# Mutating a minibinder against a DUF4864 domain-containing protein

The target is a DUF4864 domain-containing protein from Alphaproteobacteria.

Target sequence: MKHMFRWVAVGLLMGLCATTAGAQGDPAQATVKRVIQEQLSAFAQGDKTGAYSYAAPVIQQRFSNPDIFMQMVTSGYPALISPKIVDFKDYEIRGGRVEQDVMIIASDGSAWMAHYSLQQMEDGLWRISGCWLEKLPGGFV

Starting binder sequence: DFEDYFDEEARALLYWPPNREQLLGYIDFMSRIFPGNPSVQRRLREFREKAKGADKEEIRLLGARLLELFDEEQAKAQQ

Structure prediction before any mutation:
């Protein structure tokens, strides 16, 4: 019990720094990684219905059908379309939410950090509730 | 913690680009889905002009305002 409290405190501090919590075999992170990979595959295949199915209700309420959602992605997030490199980085787990950083080398060679947010649904499935792209310097890859 | 809460809420709401390139892409998206709406087209031109000189925080604020415009116009289209 004292060890669990100390572990929680370390997790809180590391969570503020966005480092390494639960990297070793966390089933939630493994599932979240698969969800992100599957949505990226759907984007690459032009499978807009499949891509839309991975979006959380907060996203689906705003972009009310797969066509509108896909148009938003292709216009606002072109780096997610058929990237050359997808490299999963640090993540943080907070209850039914995961923040996952993914380094992207876009098809044009530009480098990005994709900051994904995911929520766990009542049925246990994970869905993407947000993504924003931070441009990285150089694109040296 | 109050600022951390707001930052998390902003990220959770954004399938929305917080940089100039992505903001301009979303403006283009909205122009295509509301092509016959002069009021929207005028506001999108204003957003595009403001984005040219905007810093990172102004870009994020413009993104939030653009999202509000999208929500408003989508709701009107469903009436």
């Amino acid at each position: 019990m004292k060890h669990m409290f100390r572990w929680v405190a370390v997790g809180l501090l590391m969570g503020l720094c966005a480092t390494t919590a639960g990297a070793q075999g966390d089933p939630a992170q493994a599932t979240v990684k698969r969800v992100i990979q599957e949505q990226l595959s759907a984007f690459a295949q032009g499978d807009k219905t499949g891509a839309y199915s991975y979006a959380a209700p907060v996203i689906q309420q705003r972009f009310s059908n797969p066509d509108i959602f896909m148009q938003m992605v292709t216009s606002g997030y072109p780096a997610l379309i058929s990237p050359k490199i997808v490299d999963f980085k640090d993540y943080e787990i907070r209850g039914g939410r995961v923040e996952q950083d993914v380094m992207i080398i876009a098809s044009d060679g530009s480098a990005w950090m994709a900051h994904y947010s995911l929520q766990q649904m009542e049925d246990g499935l994970w869905r993407i509730s947000g993504c924003w792209l931070e441009k990285l310097p150089g694109g040296f890859v | 913690d109050f600022e951390d809460y707001f930052d998390e809420e902003a990220r959770a709401l954004l399938y929305w680009p917080p940089n100039r390139e992505q903001l301009l892409g979303y403006i283009d998206f909205m122009s295509r889905i509301f092509p016959g709406n002069p009021s929207v087209q005028r506001r999108l031109r204003e957003f595009r002009e403001k984005a040219k000189g905007a810093d990172k925080e102004e870009i994020r604020l413009l993104g939030a305002r653009l999202l509000e415009l999208f929500d408003e116009e989508q709701a009107k289209a469903q009436q």

Everything said here about structure and binding is computed, read from modelled complexes and how convincing their interfaces look; nothing has been measured.

## L67Q/F70L

Both mutations sit in the binder's third helix. In the starting design, the first parent, L67 packs against the target's R62, and F70 packs against R62 and F63.

Predicted effect on affinity, L67Q/F70L: detrimental. The model no longer settles on a trustworthy placement, so there are no new contacts to read. One plausible reason is that the pair gives up greasy surface, with a polar side chain at 67 and no aromatic ring at 70. The parent stays as it was.

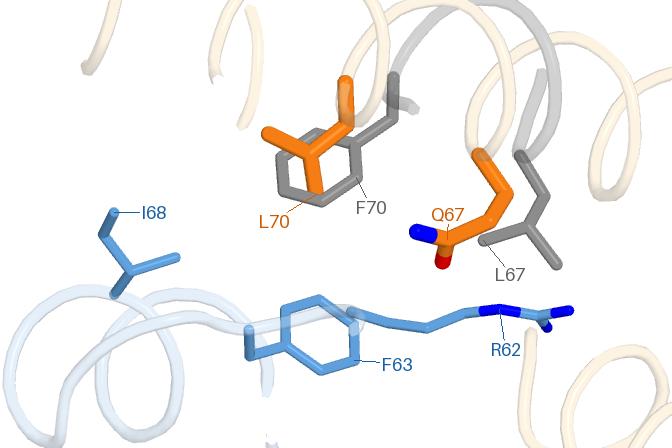
Close-up of L67Q/F70L, old side chains gray and new ones orange, with the target's R62, F63 and I68 in blue. The close-ups each come from a single predicted structure, whose polar contacts are dashed; the text goes by what most predictions agree on, which may be fewer bonds.

## R11V/F29L

R11 lies in a binder loop and only grazes the target's S117 and G130. F29, in the first helix, packs on the target's I68, Q71 and M72.

What R11V/F29L does, basically, is reduce predicted binding, and by a lot. The mutant's pose is too uncertain to interpret. Leucine is still greasy but lacks phenylalanine's flat ring, which may matter here, though R11V changes at the same time and could share the blame. The parent is kept.

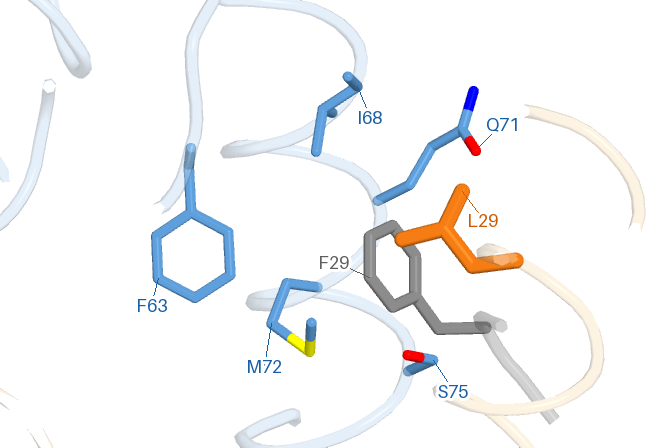
Close-up of F29L with the target's F63, I68, Q71, M72 and S75.

## Q74E

Q74 is in the third helix, where its side chain hydrogen-bonds to the backbone of the target's R62. Glutamate is nearly the same size but carries a negative charge.

Were the binder to take on Q74E, the expected result would be a loss of binding. The model offers no dependable position for E74. The contacts don't explain why: a negative charge near R62 might even have been expected to help. The parent is unchanged.

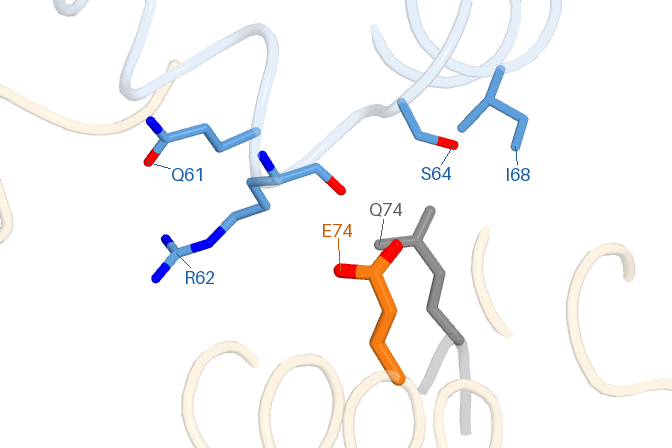
Close-up of Q74E with the target's Q61, R62, S64 and I68.

## R11I/Q74L

This mutant returns to Q74, with its hydrogen bond to the R62 backbone, and to R11, with its light touch on S117 and G130. Both become greasy.

Scored the R11I/Q74L variant; predicted verdict: detrimental. Again the modelled interface is too unsure to show what the new side chains do. Leucine's side chain cannot hydrogen-bond and isoleucine has no charge, so either loss may contribute, and the pair can't be separated. The parent carries on.

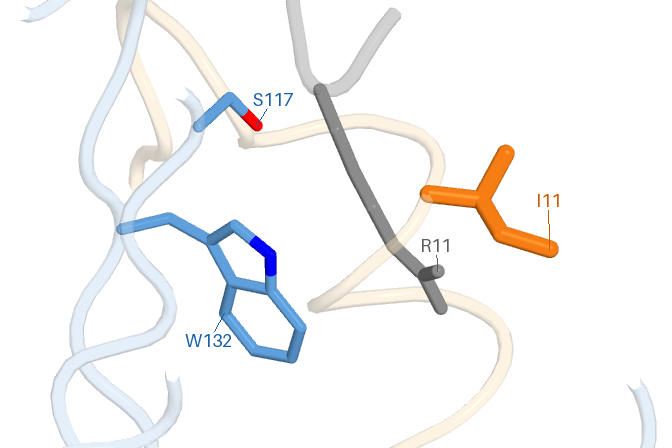
Close-up of R11I, laid onto the earlier design's pose, with the target's S117 and W132.

## E21R/Q78H

E21, in the first helix, forms a salt bridge with the target's K135. Q78, near the end of the third helix, makes only slight contact with S64.

Here's the takeaway for E21R/Q78H: binding is predicted to deteriorate. No reliable pose emerges. The likely culprit is charge, since E21R puts a positive side chain where a negative one had been paired with a lysine. Q78H can't be cleared, but it had less to lose. The parent remains.

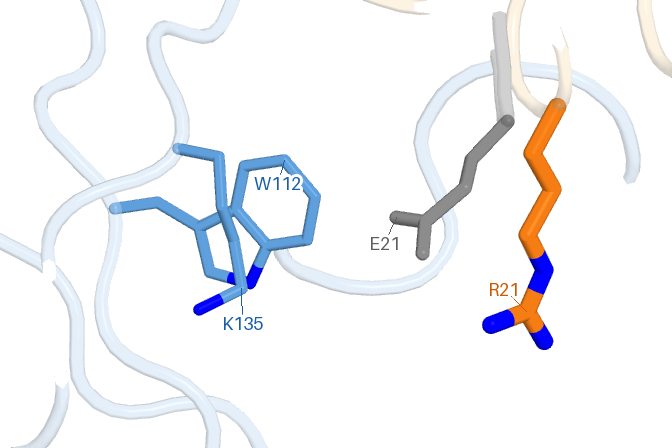
Close-up of E21R with the target's W112 and K135.

## L67R

This mutant changes L67 alone, the third-helix leucine that packs on the target's R62.

When L67R is introduced, the complex with the target is predicted to be weaker. The model can't place the new arginine with any assurance. A reasonable inference is repulsion: arginine brings a positive charge towards R62, which is itself positive. The parent keeps its leucine.

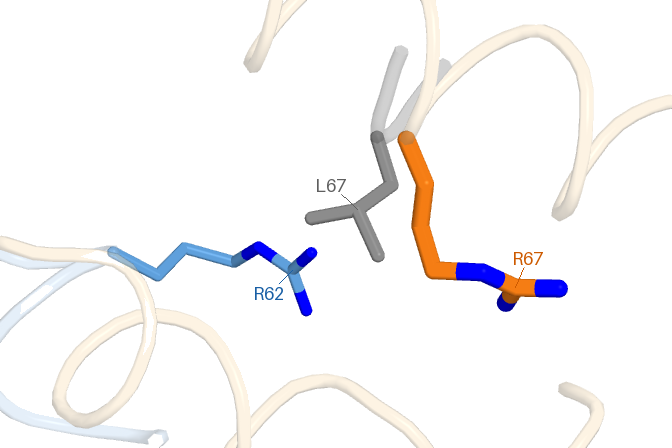
Close-up of L67R, laid onto the earlier design's pose, with the target's R62.

## R11V/R32L

R11 is the loop arginine that brushes S117 and G130. R32, in the first helix, hydrogen-bonds to the target's S75.

Predicted effect on affinity, R11V/R32L: detrimental. The predicted interface is too vague to inspect. Leucine cannot replace the hydrogen bond to S75, which may be part of the story, but R11V is along for the ride again. The parent still stands.

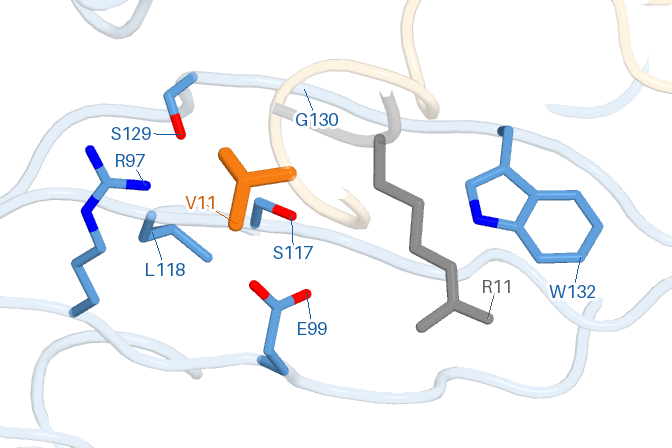
Close-up of R11V, laid onto the earlier design's pose, with the target's R97, E99, S117, L118, S129, G130 and W132.

## A12P/W16F

Both positions are in the binder's long first loop. A12 skims the target's V58, S129 and G130. W16 makes a hydrogen bond to Y77 through its backbone.

What A12P/W16F does, basically, is boost predicted binding. The binder shifts on the target, P12 lightly touches S117 and G130, and F16 keeps the backbone hydrogen bond to Y77. These contacts hardly account for the gain, and the two mutations can't be told apart. Both are carried forward in the new parent.

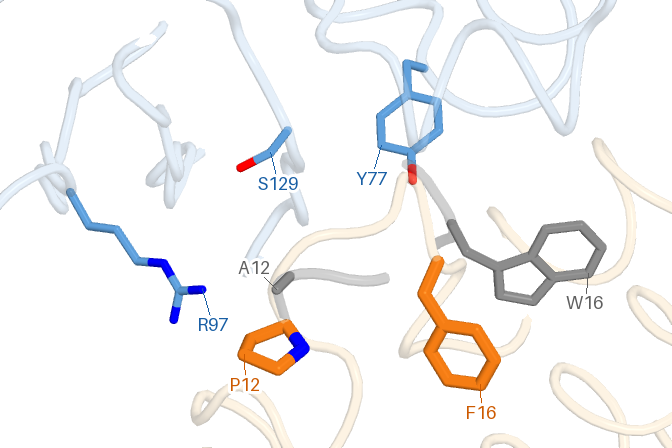
Close-up of A12P/W16F with the target's Y77, R97 and S129.

## Y26K/F70M

In the new parent, Y26 of the first helix packs on the target's F63 and M72, and F70 of the third helix packs on R62 and F63.

Were the binder to take on Y26K/F70M, the expected result would be a large loss of binding. The model has no firm answer for where either new side chain goes. Lysine brings a charge to a mostly greasy spot and both mutations remove a ring, a plausible double cost. The parent is retained.

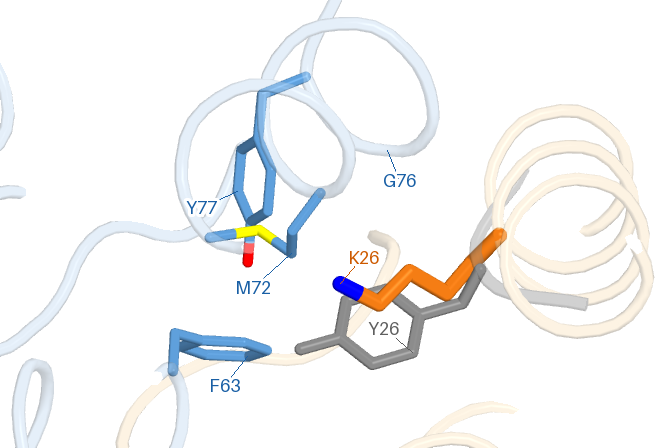
Close-up of Y26K, laid onto the earlier design's pose, with the target's F63, M72, G76 and Y77.

## Y26V/R32P

Y26 still packs on F63 and M72, and R32 still hydrogen-bonds to S75.

Scored the Y26V/R32P variant; predicted verdict: detrimental. This time the contacts can be read. V26 merely grazes S75 and G76, and P32 has no lasting contact with the target, while the binder's N19 now packs on W112. Valine is probably too small to replace tyrosine, and proline's side chain cannot hydrogen-bond. The parent is kept.

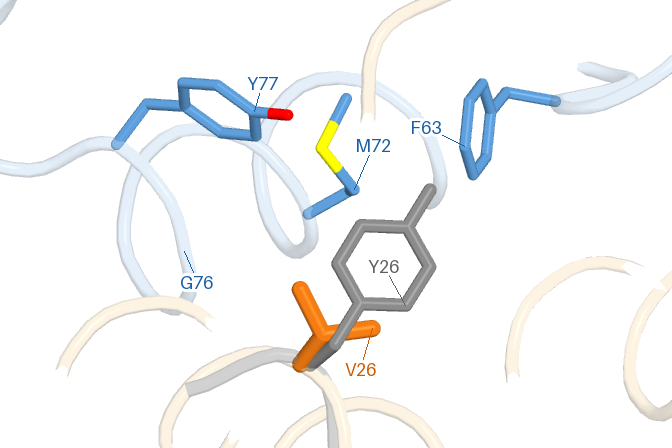
Close-up of Y26V with the target's F63, M72, G76 and Y77.

## L14G/Q74I

L14, in the loop, lightly touches the target's V58, I59, R62, S129, G130 and C131. Q74 hydrogen-bonds to the R62 backbone.

Here's the takeaway for L14G/Q74I: predicted binding holds steady. The binder shifts, G14 forms a backbone-to-backbone hydrogen bond with S129, and Y26 now packs on Y77, while I74 only brushes R62. Perhaps the gains offset the lost side-chain contacts. With no improvement, the parent stays.

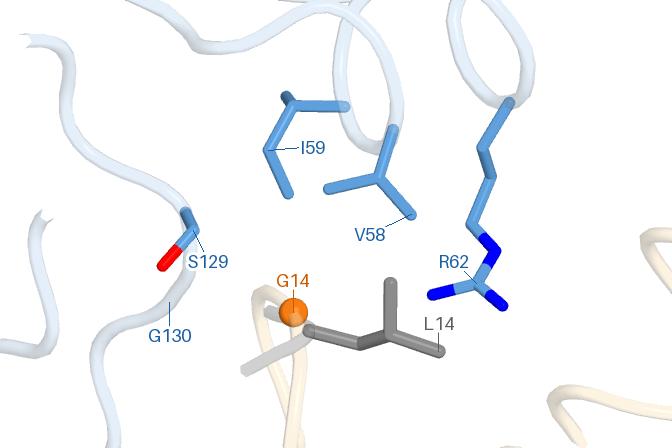
Close-up of L14G with the target's V58, I59, R62, S129 and G130.

## G25Q/R32T

G25, in the first helix, sits lightly against the target's S75 and G76. R32 hydrogen-bonds to S75.

When G25Q/R32T is introduced, the complex with the target is predicted to be much weaker. No believable arrangement of the new side chains comes out. Glutamine is far bulkier than glycine and may crowd this close contact, though the shorter threonine at 32 may also hurt. Neither is carried forward.

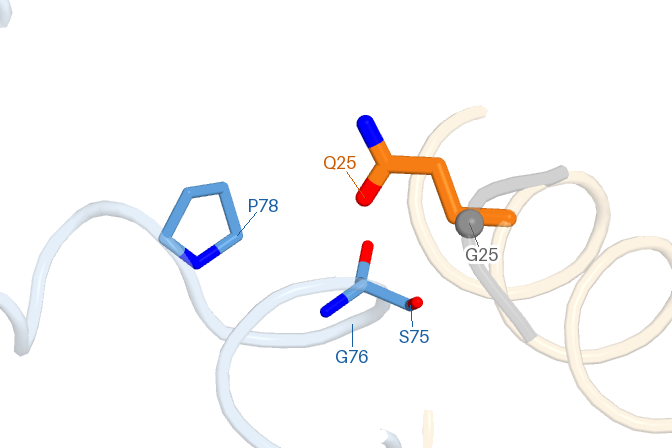
Close-up of G25Q with the target's S75, G76 and P78.

## N19W/F29M

The side chain of N19, in the loop, hydrogen-bonds to the backbone of the target's L133. F29, in the first helix, packs on F63, I68, Q71 and M72.

Predicted effect on affinity, N19W/F29M: strongly detrimental. The model is too undecided for contacts to be compared. Methionine is greasy but not aromatic, so the lost ring is one candidate; bulky tryptophan in place of small asparagine is another. The parent is unchanged.

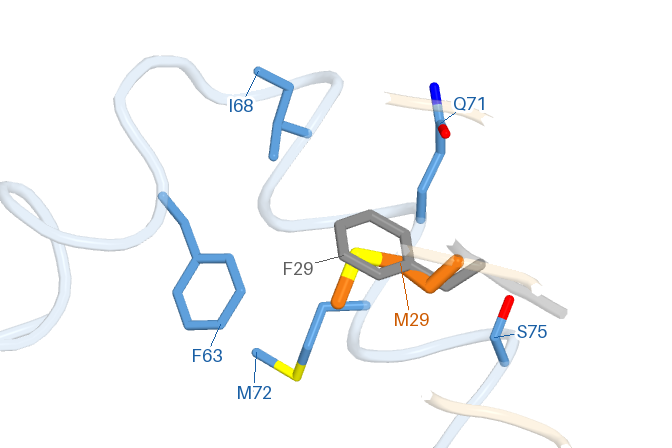
Close-up of F29M with the target's F63, I68, Q71, M72 and S75.

## P18A

This is a single mutation in the loop. P18 packs on the target's W132.

What P18A does, basically, is boost predicted binding, and by a large margin. A18 still packs on W132, but the binder shifts. P12 now packs on W132 too, and E9 forms a salt bridge with the target's R94, although R11 comes close to that same positive residue. The new salt bridge may explain part of the gain. P18A joins the parent.

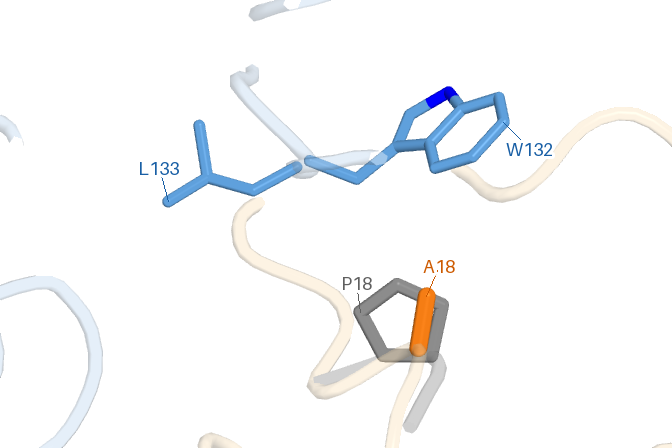
Close-up of P18A with the target's W132 and L133.

## Y26L/D71Q

Y26 now packs on M72. D71, in the third helix, holds a salt bridge with the target's R62.

Were the binder to take on Y26L/D71Q, the expected result would be a large loss of binding. L26 packs on M72 and G76, but Q71 barely meets R62. F70 reaches I68 and Q74 hydrogen-bonds to S64, yet E9 loses its salt bridge with R94 and L14 its backbone hydrogen bond with C131. Uncharged glutamine cannot form D71's salt bridge, a likely contributor. The parent stays.

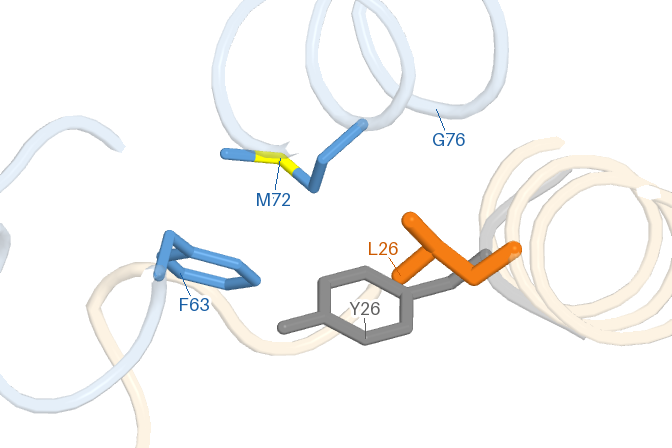
Close-up of Y26L with the target's F63, M72 and G76.

## Y15W/Q22S

Y15, in the loop, packs on the target's I59, F69, M72, Y77, G130 and C131, and its backbone hydrogen-bonds to Y77. Q22, in the first helix, packs on Y77 and L133.

Scored the Y15W/Q22S variant; predicted verdict: beneficial. W15 keeps the backbone bond and most of the packing, adding F43, V73 and L80. The side chain of S22 hydrogen-bonds to the backbone of G76, and F16 gains a backbone-to-backbone bond with C131. Tryptophan's larger aromatic surface probably helps, but Q22S may share the credit. Both are carried forward.

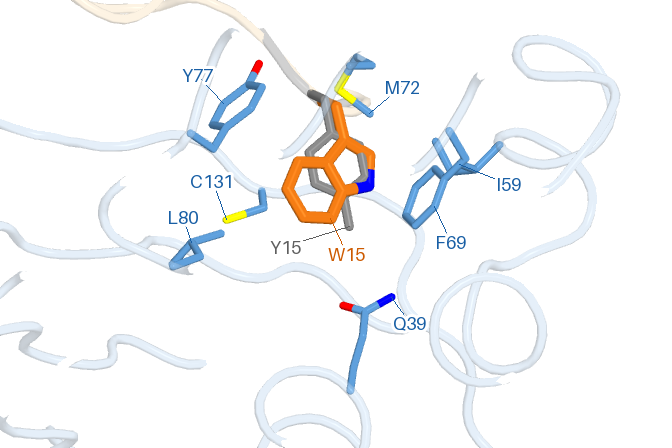
Close-up of Y15W with the target's Q39, I59, F69, M72, Y77, L80 and C131.

## The final design

This last mutant is the overall best, predicted to bind far better than the starting design. It carries A12P, Y15W, W16F, P18A and Q22S.

Final binder sequence: DFEDYFDEEARPLLWFPANRESLLGYIDFMSRIFPGNPSVQRRLREFREKAKGADKEEIRLLGARLLELFDEEQAKAQQ

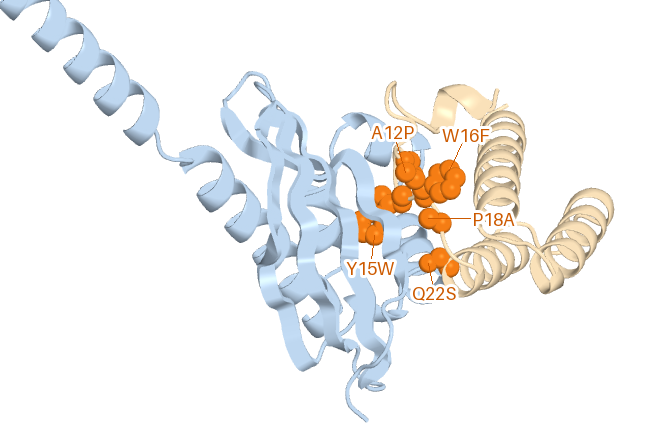
The whole final complex, target pale blue and binder pale orange, with the side chains that differ from the start as orange spheres.

## What this target wants from a binder

The predictions favor a large aromatic at position 15, set among the target's F43, I59, F69, M72, V73, Y77, L80 and C131. Tryptophan is the best residue seen there, though it arrived with Q22S. Nearby, a small side chain at 18 suits W132: alanine beats proline, and that mutation was tested alone.

On the first helix, aromatics at 26 and 29 look worth keeping. Lysine, valine and leucine at 26, and leucine and methionine at 29, all came in losing pairs, so the case is consistent but not isolated. The same caution applies to R32, which bonds to S75 and whose replacements all lost in company.

Charge should complement the target: negative at 9, 21 and 71, facing R94, K135 and R62. The evidence at 21 and 71 comes from pairs, and at 9 only from contacts that came and went. Position 67 should stay greasy, since arginine alone is predicted to hurt. At 74, glutamate alone also hurts, while isoleucine was tolerated alongside L14G, so glutamine is the safe choice rather than a proven need.

Above all, avoid positive charge facing R62 or K135, and avoid trading away aromatic rings around F63 and M72.